Side-chain requirements of a minibinder against a DUF4494 domain-containing protein

The binder covered a surface of the DUF4494 domain-containing protein made up of an exposed strand, its flanking loops and the face of an adjacent helix. All structures and all effects on binding described here were computed, and none was measured.

Target sequence: MSKGFNYFRIKMAYKGTNDQGAIVTIKSEDLVMATCYTEAEQIAYKLAEGKDEFGEVDIEIVRTKIAEVAYNDTFVTDTELICGLISYFFEESEDTEVGLYQVALVFYDTDEKSGKTKTSNSTIYVPAYSSAEAIENIRIYLKQVGETREYTIRNVKYDKAQSVMVTPEVHKNNIIP

Starting design, a 73-residue minibinder: GRRGMRIQLHFWREDEDGNDRPYARLDLRRERGDDPADDTVEVTVRYADGSPPRTFRVPASEVSELIELLVNR

This is the structural model for those sequences.
Amino acid sequence: MSKGFNYFRIKMAYKGTNDQGAIVTIKSEDLVMATCYTEAEQIAYKLAEGKDEFGEVDIEIVRTKIAEVAYNDTFVTDTELICGLISYFFEESEDTEVGLYQVALVFYDTDEKSGKTKTSNSTIYVPAYSSAEAIENIRIYLKQVGETREYTIRNVKYDKAQSVMVTPEVHKNNIIP
Amino acid sequence: GRRGMRIQLHFWREDEDGNDRPYARLDLRRERGDDPADDTVEVTVRYADGSPPRTFRVPASEVSELIELLVNR
């Protein structure tokens, strides 16, 4: 069901082992496309499989207002479908450079009759190897989608999500270098 | 410890001014029956307005309808 997709943020906390074999709390955060909470719940159960060995897995699911993600297939690390989704997994999730970035933009639109400039704010999410690359990917994306408004990038923030999971349809419309 | 999964669904809705406000949270814990058709879900509903939480059980098959009622309110 391609209509009515939202991005849901699935946050997990569970007990696992570290490199030294000690039991520690492991936290994860994924953004997933789903049509409803029930589908997001099904995805969450799949993501949590095998993670309750040392206790109950705590899962939070939040429907987000994320509307726009600019994808680049160089980040696809798992081509097997998980609940019908393709995963862009950021292998070095603790590395602040590689991952998902939130790029905040201000668009300017000047009314020729009044001479007044209207501004509008938008946030576009983009996988990138660095904040500099995120900015470049956004410029490529905006050109690709035919954006003609003048804009500035207000800030770039690293998102905590270790993955973004998307439909095959969205995957096919990745950014073209 | 206790194995299994505890899921919290967080619901928001627009107020009269168009702003999203927290509305409700569903805490879900699935309880296995003798076979999957007999599974039930213990649901605790917590409202943002401070109303007392309500806990009840529904068949697992009915959870989707409950979620939709909360999303569409």
């Amino acid at each position: 069901m391609s209509k009515g997709f939202n991005y849901f943020r699935i946050k997990m906390a569970y007990k696992g082992t570290n490199d030294q074999g000690a039991i520690v709390t492991i936290k994860s955060e994924d953004l997933v496309m789903a049509t409803c909470y029930t589908e997001a719940e099904q995805i969450a159960y799949k993501l949590a499989e095998g993670k309750d060995e040392f206790g109950e897995v705590d899962i939070e699911i939040v429907r987000t207002k994320i509307a726009e993600v600019a994808y680049n297939d160089t980040f696809v690390t798992d081509t097997e479908l998980i609940c019908g989704l393709i995963s862009y997994f950021f292998e070095e999730s603790e590395d602040t450079e590689v991952g998902l970035y939130q790029v905040a933009l201000v668009f300017y639109d000047t009314d020729e009759k009044s001479g007044k400039t209207k501004t509008s704010n938008s946030t576009i999410y983009v996988p990138a190897y660095s904040s500099a690359e995120a900015i470049e990917n956004i410029r490529i994306y905006l050109k690709q989608v035919g954006e003609t408004r003048e804009y500035t990038i207000r800030n770039v923030k690293y998102d905590k999500a270790q993955s973004v999971m998307v439909t095959p349809e969205v995957h096919k419309n990745n950014i073209i270098p | 410890g206790r194995r299994g999964m505890r899921i919290q669904l967080h619901f928001w809705r627009e107020d009269e001014d168009g702003n999203d406000r927290p509305y409700a949270r569903l805490d879900l814990r699935r309880e296995r029956g003798d076979d999957p058709a007999d599974d039930t879900v213990e649901v605790t509903v917590r409202y943002a307005d401070g109303s007392p939480p309500r806990t009840f059980r529904v068949p697992a098959s009915e959870v989707s309808e409950l979620i939709e009622l909360l999303v569409n309110r």

The target's strand ran from Val57 to Arg63, with Glu56 and Lys65 in the loops at either end, and its helix presented Tyr37, Thr38, Glu41, Tyr45 and Ala48. The binder's first strand paired with the target's strand through backbone hydrogen bonds, while the binder's helix lay against the target's Tyr37 and Thr38. Each mutant was made from the current lead, initially the starting design, and compared with it. Edited residues always belong to the binder.

(1) The first mutant was R2H/R6K/R29L/E68A. Arg2 had hydrogen-bonded through its backbone to the target's Glu56, Arg6 had paired with Val57 and Ile59 and formed a salt bridge with Asp58, Arg29 had bridged to Glu56, and Glu68 had only grazed Cys36. The combination was predicted to be strongly deleterious. The binder could not be placed reliably on the target. Removing positive charge near an acidic patch may have contributed, but the edits could not be assessed separately.

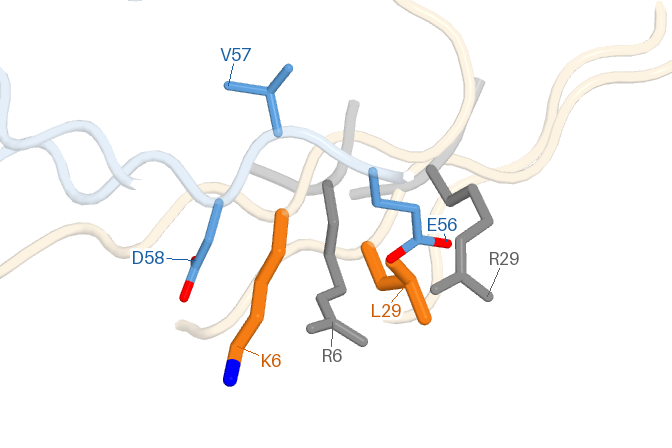
R6K and R29L beside the target's Glu56, Val57 and Asp58, with old side chains in gray, new ones in orange and target residues in blue. These views use one predicted model apiece and draw its polar contacts as dashes; the discussion ignores those that don't recur across predictions.

(2) R6Y put an aromatic ring in place of the arginine that bridged to the target's Asp58. The predicted effect was deleterious. Tyr6 kept the backbone hydrogen bonds to Val57 and Ile59 and rested against Glu56, but the salt bridge was gone. A neutral ring was probably a poor substitute for a positive charge next to these carboxylates.

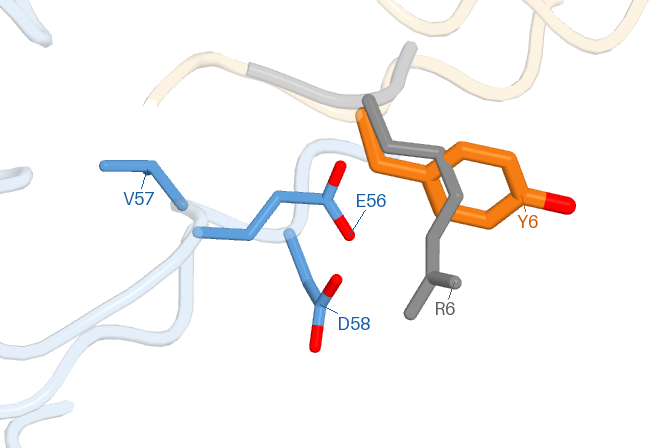
R6Y with the target's Glu56, Val57 and Asp58.

(3) In the binder's helix, I67N replaced an isoleucine that lay against the target's Tyr37. This edit was predicted to be deleterious, and it left the binding mode uncertain. Asparagine is of similar size but polar, so it presumably covered the aromatic ring less well than a hydrocarbon side chain.

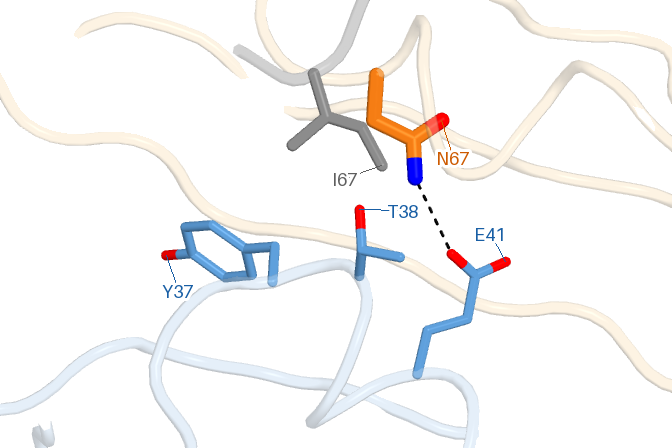
I67N near the target's Tyr37, Thr38 and Glu41.

(4) I7L/Q8E/L9F/F11I altered much of the pairing strand. On the target, Ile7 had touched Glu41, Tyr45, Ile59 and Ile61; Gln8 had paired with Ile59 and Ile61 and lain against Glu60; Leu9 had met Tyr37 and Ile61; and Phe11 had met Tyr37. Together the edits were predicted to be deleterious. No dependable complex emerged. The hydrophobic replacements changed the shape of the contact face, and Glu8 put a negative charge near the target's Glu60; either might have mattered.

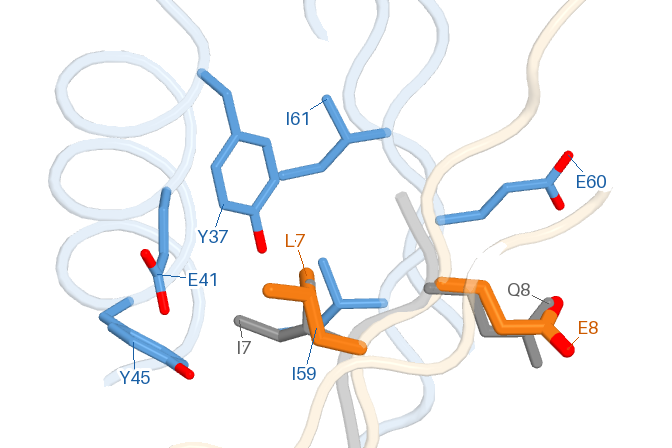
I7L and Q8E with the target's Tyr37, Glu41, Tyr45, Ile59, Glu60 and Ile61.

(5) L9A/D20S/R29A/V71A shortened side chains across the interface. Leu9 had contacted the target's Tyr37 and Ile61, Val71 had also contacted Tyr37, and Asp20 and Arg29 had formed salt bridges with Lys65 and Glu56, respectively. The prediction was strongly deleterious, with no well-defined position for the binder. Hydrophobic cover and charge pairs were removed together, so no single loss could be blamed.

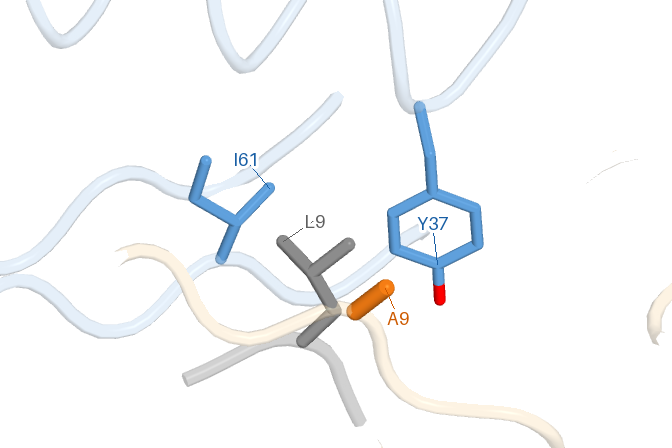
L9A with the target's Tyr37 and Ile61, the mutant being superposed on the earlier design's pose.

(6) Q8L/L9N/R29M/E68A changed Gln8, which lay against the target's Glu60, and Leu9, which contacted Tyr37 and Ile61. It also replaced Arg29, the partner of Glu56, and Glu68, at the fringe near Cys36. A strongly deleterious effect was predicted, and the placement of the binder was unreliable. The first two edits reversed the strand's local pattern, putting a nonpolar group by an acid and an amide in a hydrophobic site. This was a plausible cause, though not an isolated one.

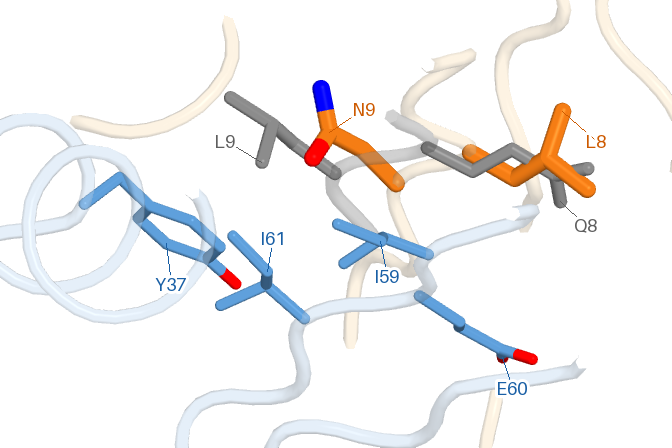
Q8L and L9N with the target's Tyr37, Ile59, Glu60 and Ile61.

(7) F11V exchanged the phenylalanine lying against the target's Tyr37 for a small, branched residue. It was predicted to be strongly deleterious. The modelling gave no trustworthy arrangement of the two chains. Valine generally suits a strand, so the likelier problem was the loss of the ring's reach and broad surface.

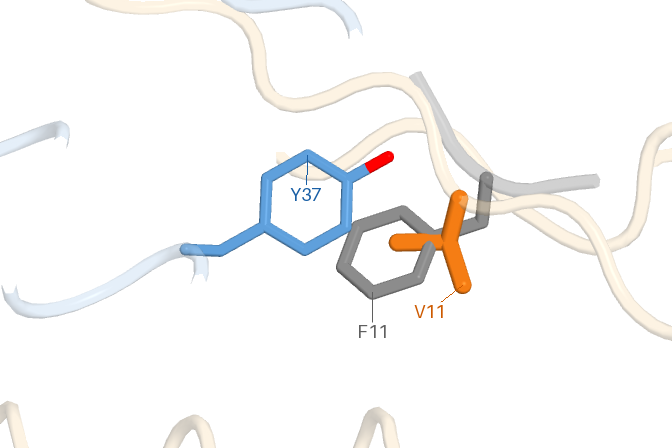
F11V beside the target's Tyr37.

(8) In the binder's second strand, D20P removed an aspartate that touched the target's Lys65 and formed a salt bridge with it. The edit was predicted to be strongly beneficial, and this mutant became the current lead. Pro20 itself made no persistent contact, but the binder's Trp12 now lay against Arg63 and Lys65 and hydrogen-bonded to the backbone of Arg63. The benefit therefore seemed indirect: proline restricts the backbone and may have settled this end of the sheet so that the tryptophan could engage.

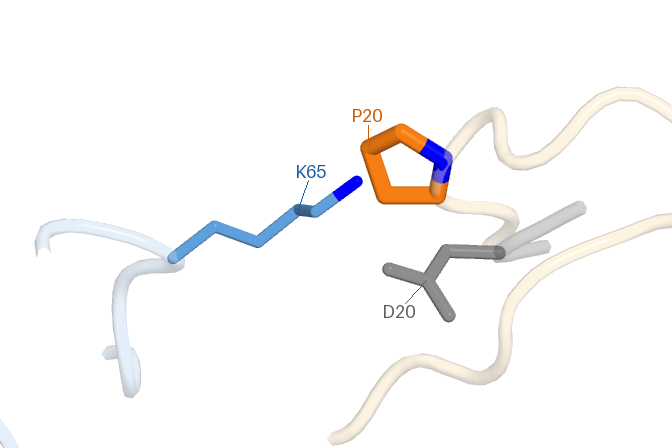
D20P beside the target's Lys65.

(9) P22I replaced a second-strand proline that had no lasting contact with the target. The change was predicted to be strongly deleterious, and the binder no longer had a well-defined placement. The interface contacts did not explain this result. Pro22 may have helped to maintain the shape of the binder's own sheet.

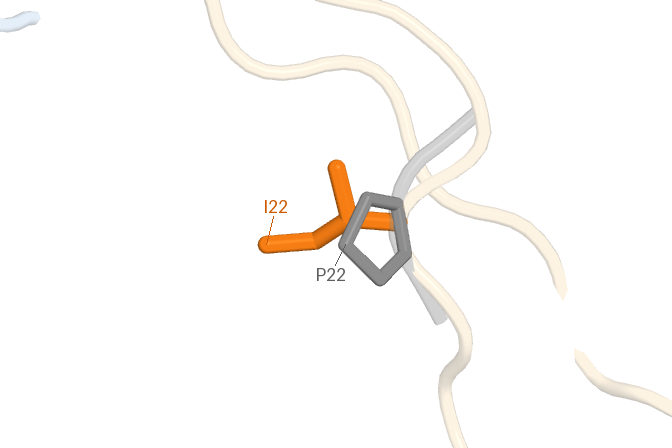
P22I, with no target residue close enough to be drawn.

(10) His10 hydrogen-bonded through its backbone to the target's Tyr37 and Ile61, and rested against Val62; H10R gave it a longer, charged side chain. Predictions classed this as strongly deleterious. No reliable complex was obtained. Although the target's Glu60 was nearby, positive charge was evidently not enough, perhaps because the compact ring fitted against Val62 better than a flexible arginine.

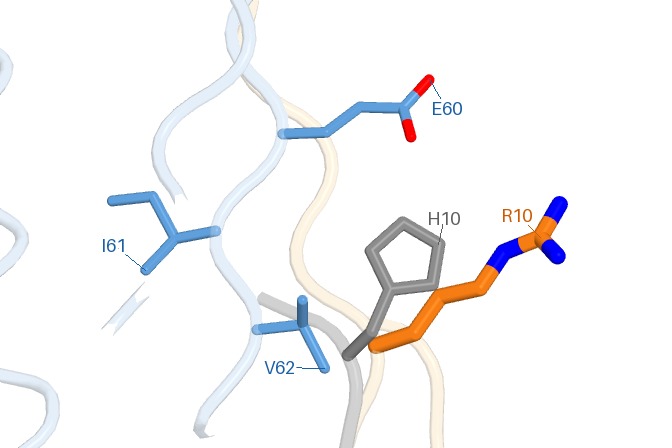
H10R with the target's Glu60, Ile61 and Val62, the mutant being superposed on the earlier design's pose.

(11) R29Q substituted a neutral amide for the second-strand arginine that bridged to the target's Glu56. This was predicted to be strongly deleterious, leaving the binding mode unresolved. Glutamine can donate hydrogen bonds but cannot form an ion pair, which suggested that the charge mattered in this particular sequence context.

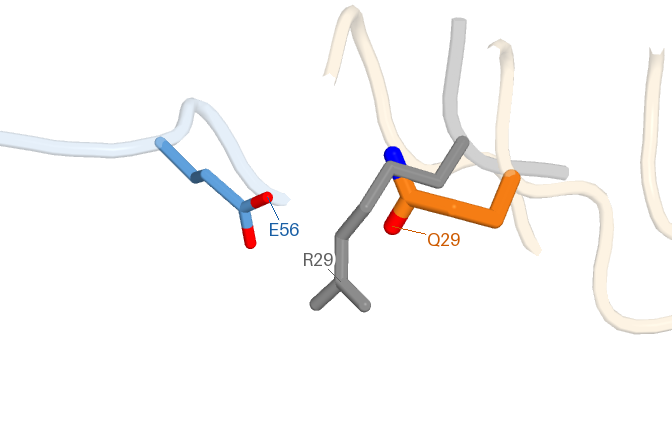
R29Q beside the target's Glu56.

(12) R6Q made the same substitution in the pairing strand, where Arg6 of the current lead bridged to both Glu56 and Asp58 of the target. The predicted effect was strongly deleterious. The binder could not be positioned with confidence. As with tyrosine, an uncharged side chain appeared unable to replace arginine at this acidic site.

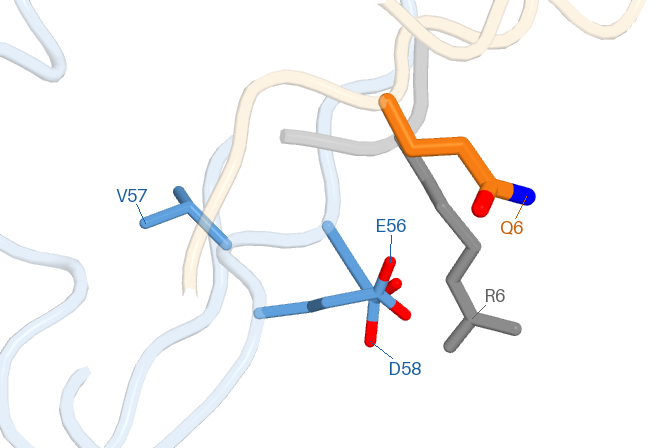
R6Q with the target's Glu56, Val57 and Asp58, the mutant being superposed on the earlier design's pose.

(13) In R2Q/L28I/R29S/R32M, two of the replaced residues, Arg2 and Arg29, had engaged the target's Glu56. Leu28 had only brushed Glu41, and Arg32 had made no regular contact. The set was predicted to be neutral and was not carried forward. Gln2 merely grazed Gly55 and Glu56, Ile28 still brushed Glu41, Ser29 made no stable contact, and the binder's Ile7 lost touch with Ile61. Meanwhile, Met32 reached the target's Asp52, and the binder's Arg30 gained a salt bridge with Glu41. These gains may have offset the losses, so the bridge from Arg29 was apparently dispensable in some backgrounds.

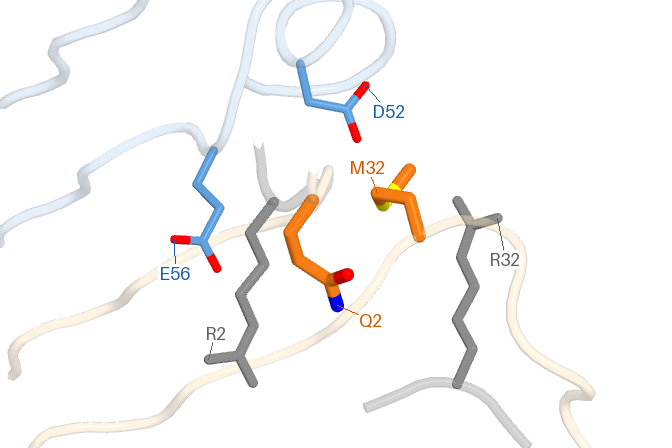
R32M and R2Q with the target's Asp52 and Glu56, the old binder being superposed on the new pose.

(14) L9S placed a small hydroxyl-bearing residue where leucine had contacted the target's Tyr37 and Ile61. A strongly deleterious outcome was predicted, without a dependable model of the complex. Serine probably left this hydrophobic site underfilled. The earlier mutants with alanine or asparagine here were consistent with that reading, although they carried other edits too.

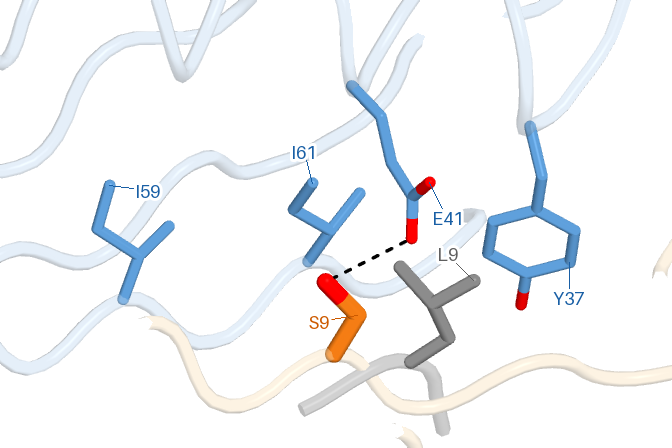
L9S among the target's Tyr37, Glu41, Ile59 and Ile61.

(15) Q8E/H10D/E14R/V45A changed the charge along the first strand. Gln8 and His10 had paired with the target's strand, lying against Glu60 and Val62, respectively, and Glu14 had bridged to Lys65; the binder's Val45 had no consistent target contact. The mutant was predicted to be strongly deleterious, and its placement was uncertain. Acids near Glu60 and an arginine near Lys65 could each have caused repulsion, but their shares were unknown.

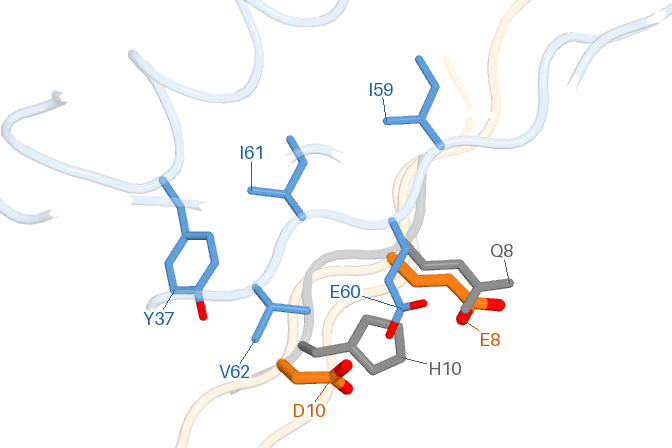
H10D and Q8E with the target's Tyr37, Ile59, Glu60, Ile61 and Val62.

(16) F11L offered the target's Tyr37 a sizeable aliphatic side chain in place of the phenylalanine it had contacted. This edit was predicted to be strongly deleterious. Again, no reliable binding mode was found. Taken with the valine mutant, the result implied that hydrophobicity alone was insufficient and that the ring's size or flat shape mattered.

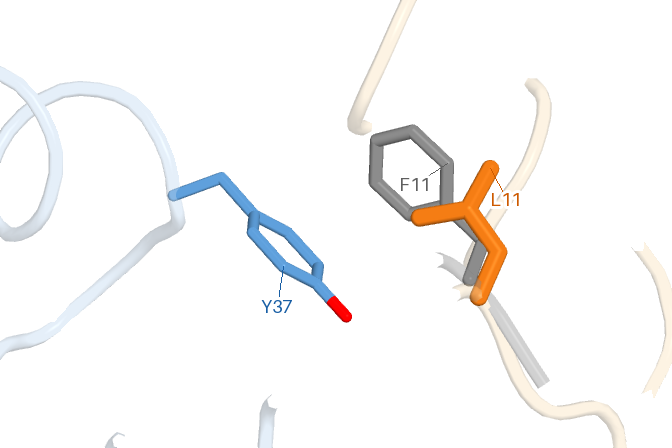
F11L beside the target's Tyr37.

(17) R3K/M5L/R6H/G18W touched both ends of the interface. Arg3 had rested against the target's Asp52, and Met5 against Tyr45, Ala48, Val57 and Ile59. Arg6 had bridged to Glu56 and Asp58, and the backbone of Gly18 had hydrogen-bonded to Lys65. In combination the edits were predicted to be strongly deleterious. Lys3 hardly reached Asp52, and Leu5 retained only Tyr45 and Val57. His6 kept the strand pairing, touched Glu56 and hydrogen-bonded to Asp58, but formed no salt bridge. Trp18 made no lasting contact, and although the binder's His10 gained contact with Glu60, its Trp12 lost Arg63 and Lys65. Weakening at both ends probably explained the decline.

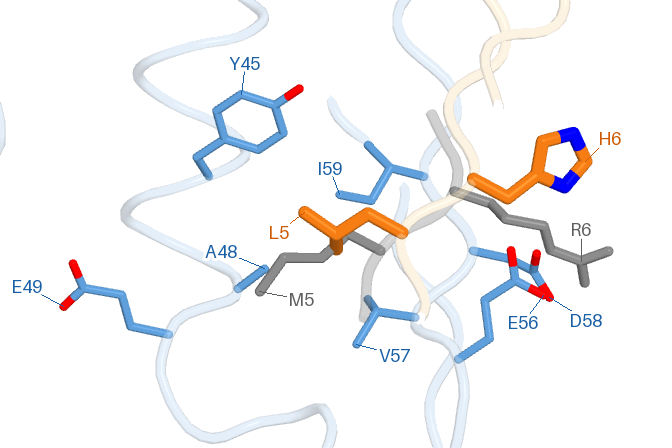
R6H and M5L with the target's Tyr45, Ala48, Glu49, Glu56, Val57, Asp58 and Ile59.

(18) G1S/M5P/I7V/E68L replaced Met5, which contacted the target's Tyr45, Ala48, Val57 and Ile59, and Ile7, which contacted Tyr45, Ile59 and Ile61. Neither Gly1 nor Glu68 had a regular partner on the target. The combination was predicted to be beneficial and became the current lead. Pro5 kept all its predecessor's partners except Ala48, Val7 kept Tyr45 and Ile59, and Ser1 and Leu68 remained uninvolved. The binder's His10 gained a hydrogen bond to Glu60, while its Gly4 lost a backbone bond to Val57. The contacts did not clearly explain the gain. Proline may have stiffened the entry to the strand, but no edit could be credited alone.

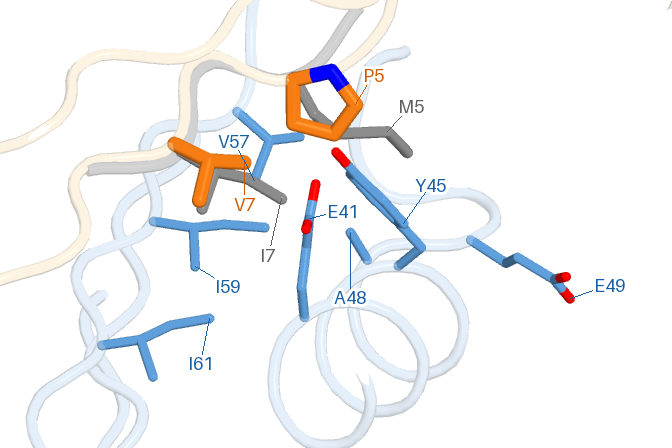
M5P and I7V with the target's Glu41, Tyr45, Ala48, Glu49, Val57, Ile59 and Ile61.

The best design overall was mutant 18, which carried G1S/M5P/I7V/D20P/E68L relative to the start. It was predicted to be a large improvement on the starting design, and its interface was modelled with confidence.

Final sequence: SRRGPRVQLHFWREDEDGNPRPYARLDLRRERGDDPADDTVEVTVRYADGSPPRTFRVPASEVSELILLLVNR

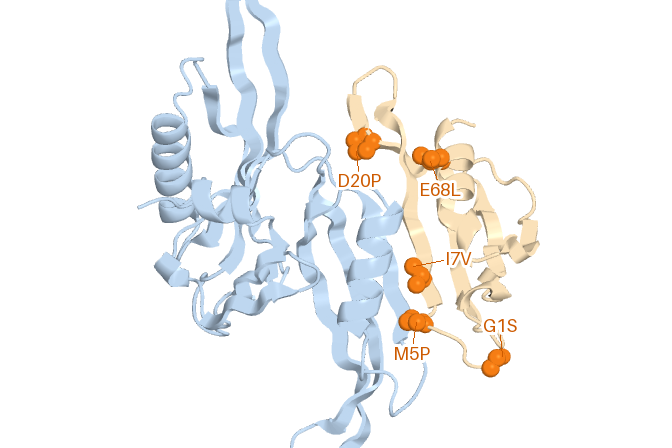
The whole final complex, with the target in pale blue, the binder in pale orange and the side chains that differ from the start as orange spheres.

The predictions favored a binder whose residues 6, 8 and 10 paired with the backbone of the target's Val57, Ile59 and Ile61. Around the target's Tyr37, they favored leucine at binder position 9, an aromatic ring at 11 and isoleucine at 67. Compact nonpolar residues at 5 and 7 sufficed to cover Tyr45 and Ile59. The acidic side of the target's strand was best met by arginine at 6, supported by Arg29 unless other changes compensated, with Gln8 and His10 beside Glu60. At the far end, the favored arrangement had the binder's Trp12 against Arg63 and Lys65, with Glu14, the backbone of Gly18 and, in the final model, Pro20 also meeting Lys65. The predictions argued against small or polar residues facing Tyr37, aliphatic replacements for Phe11, uncharged residues at 6, arginine at 10 and isoleucine in place of Pro22. Acids near the target's Glu60 were also suspect, although they were tested only alongside other edits.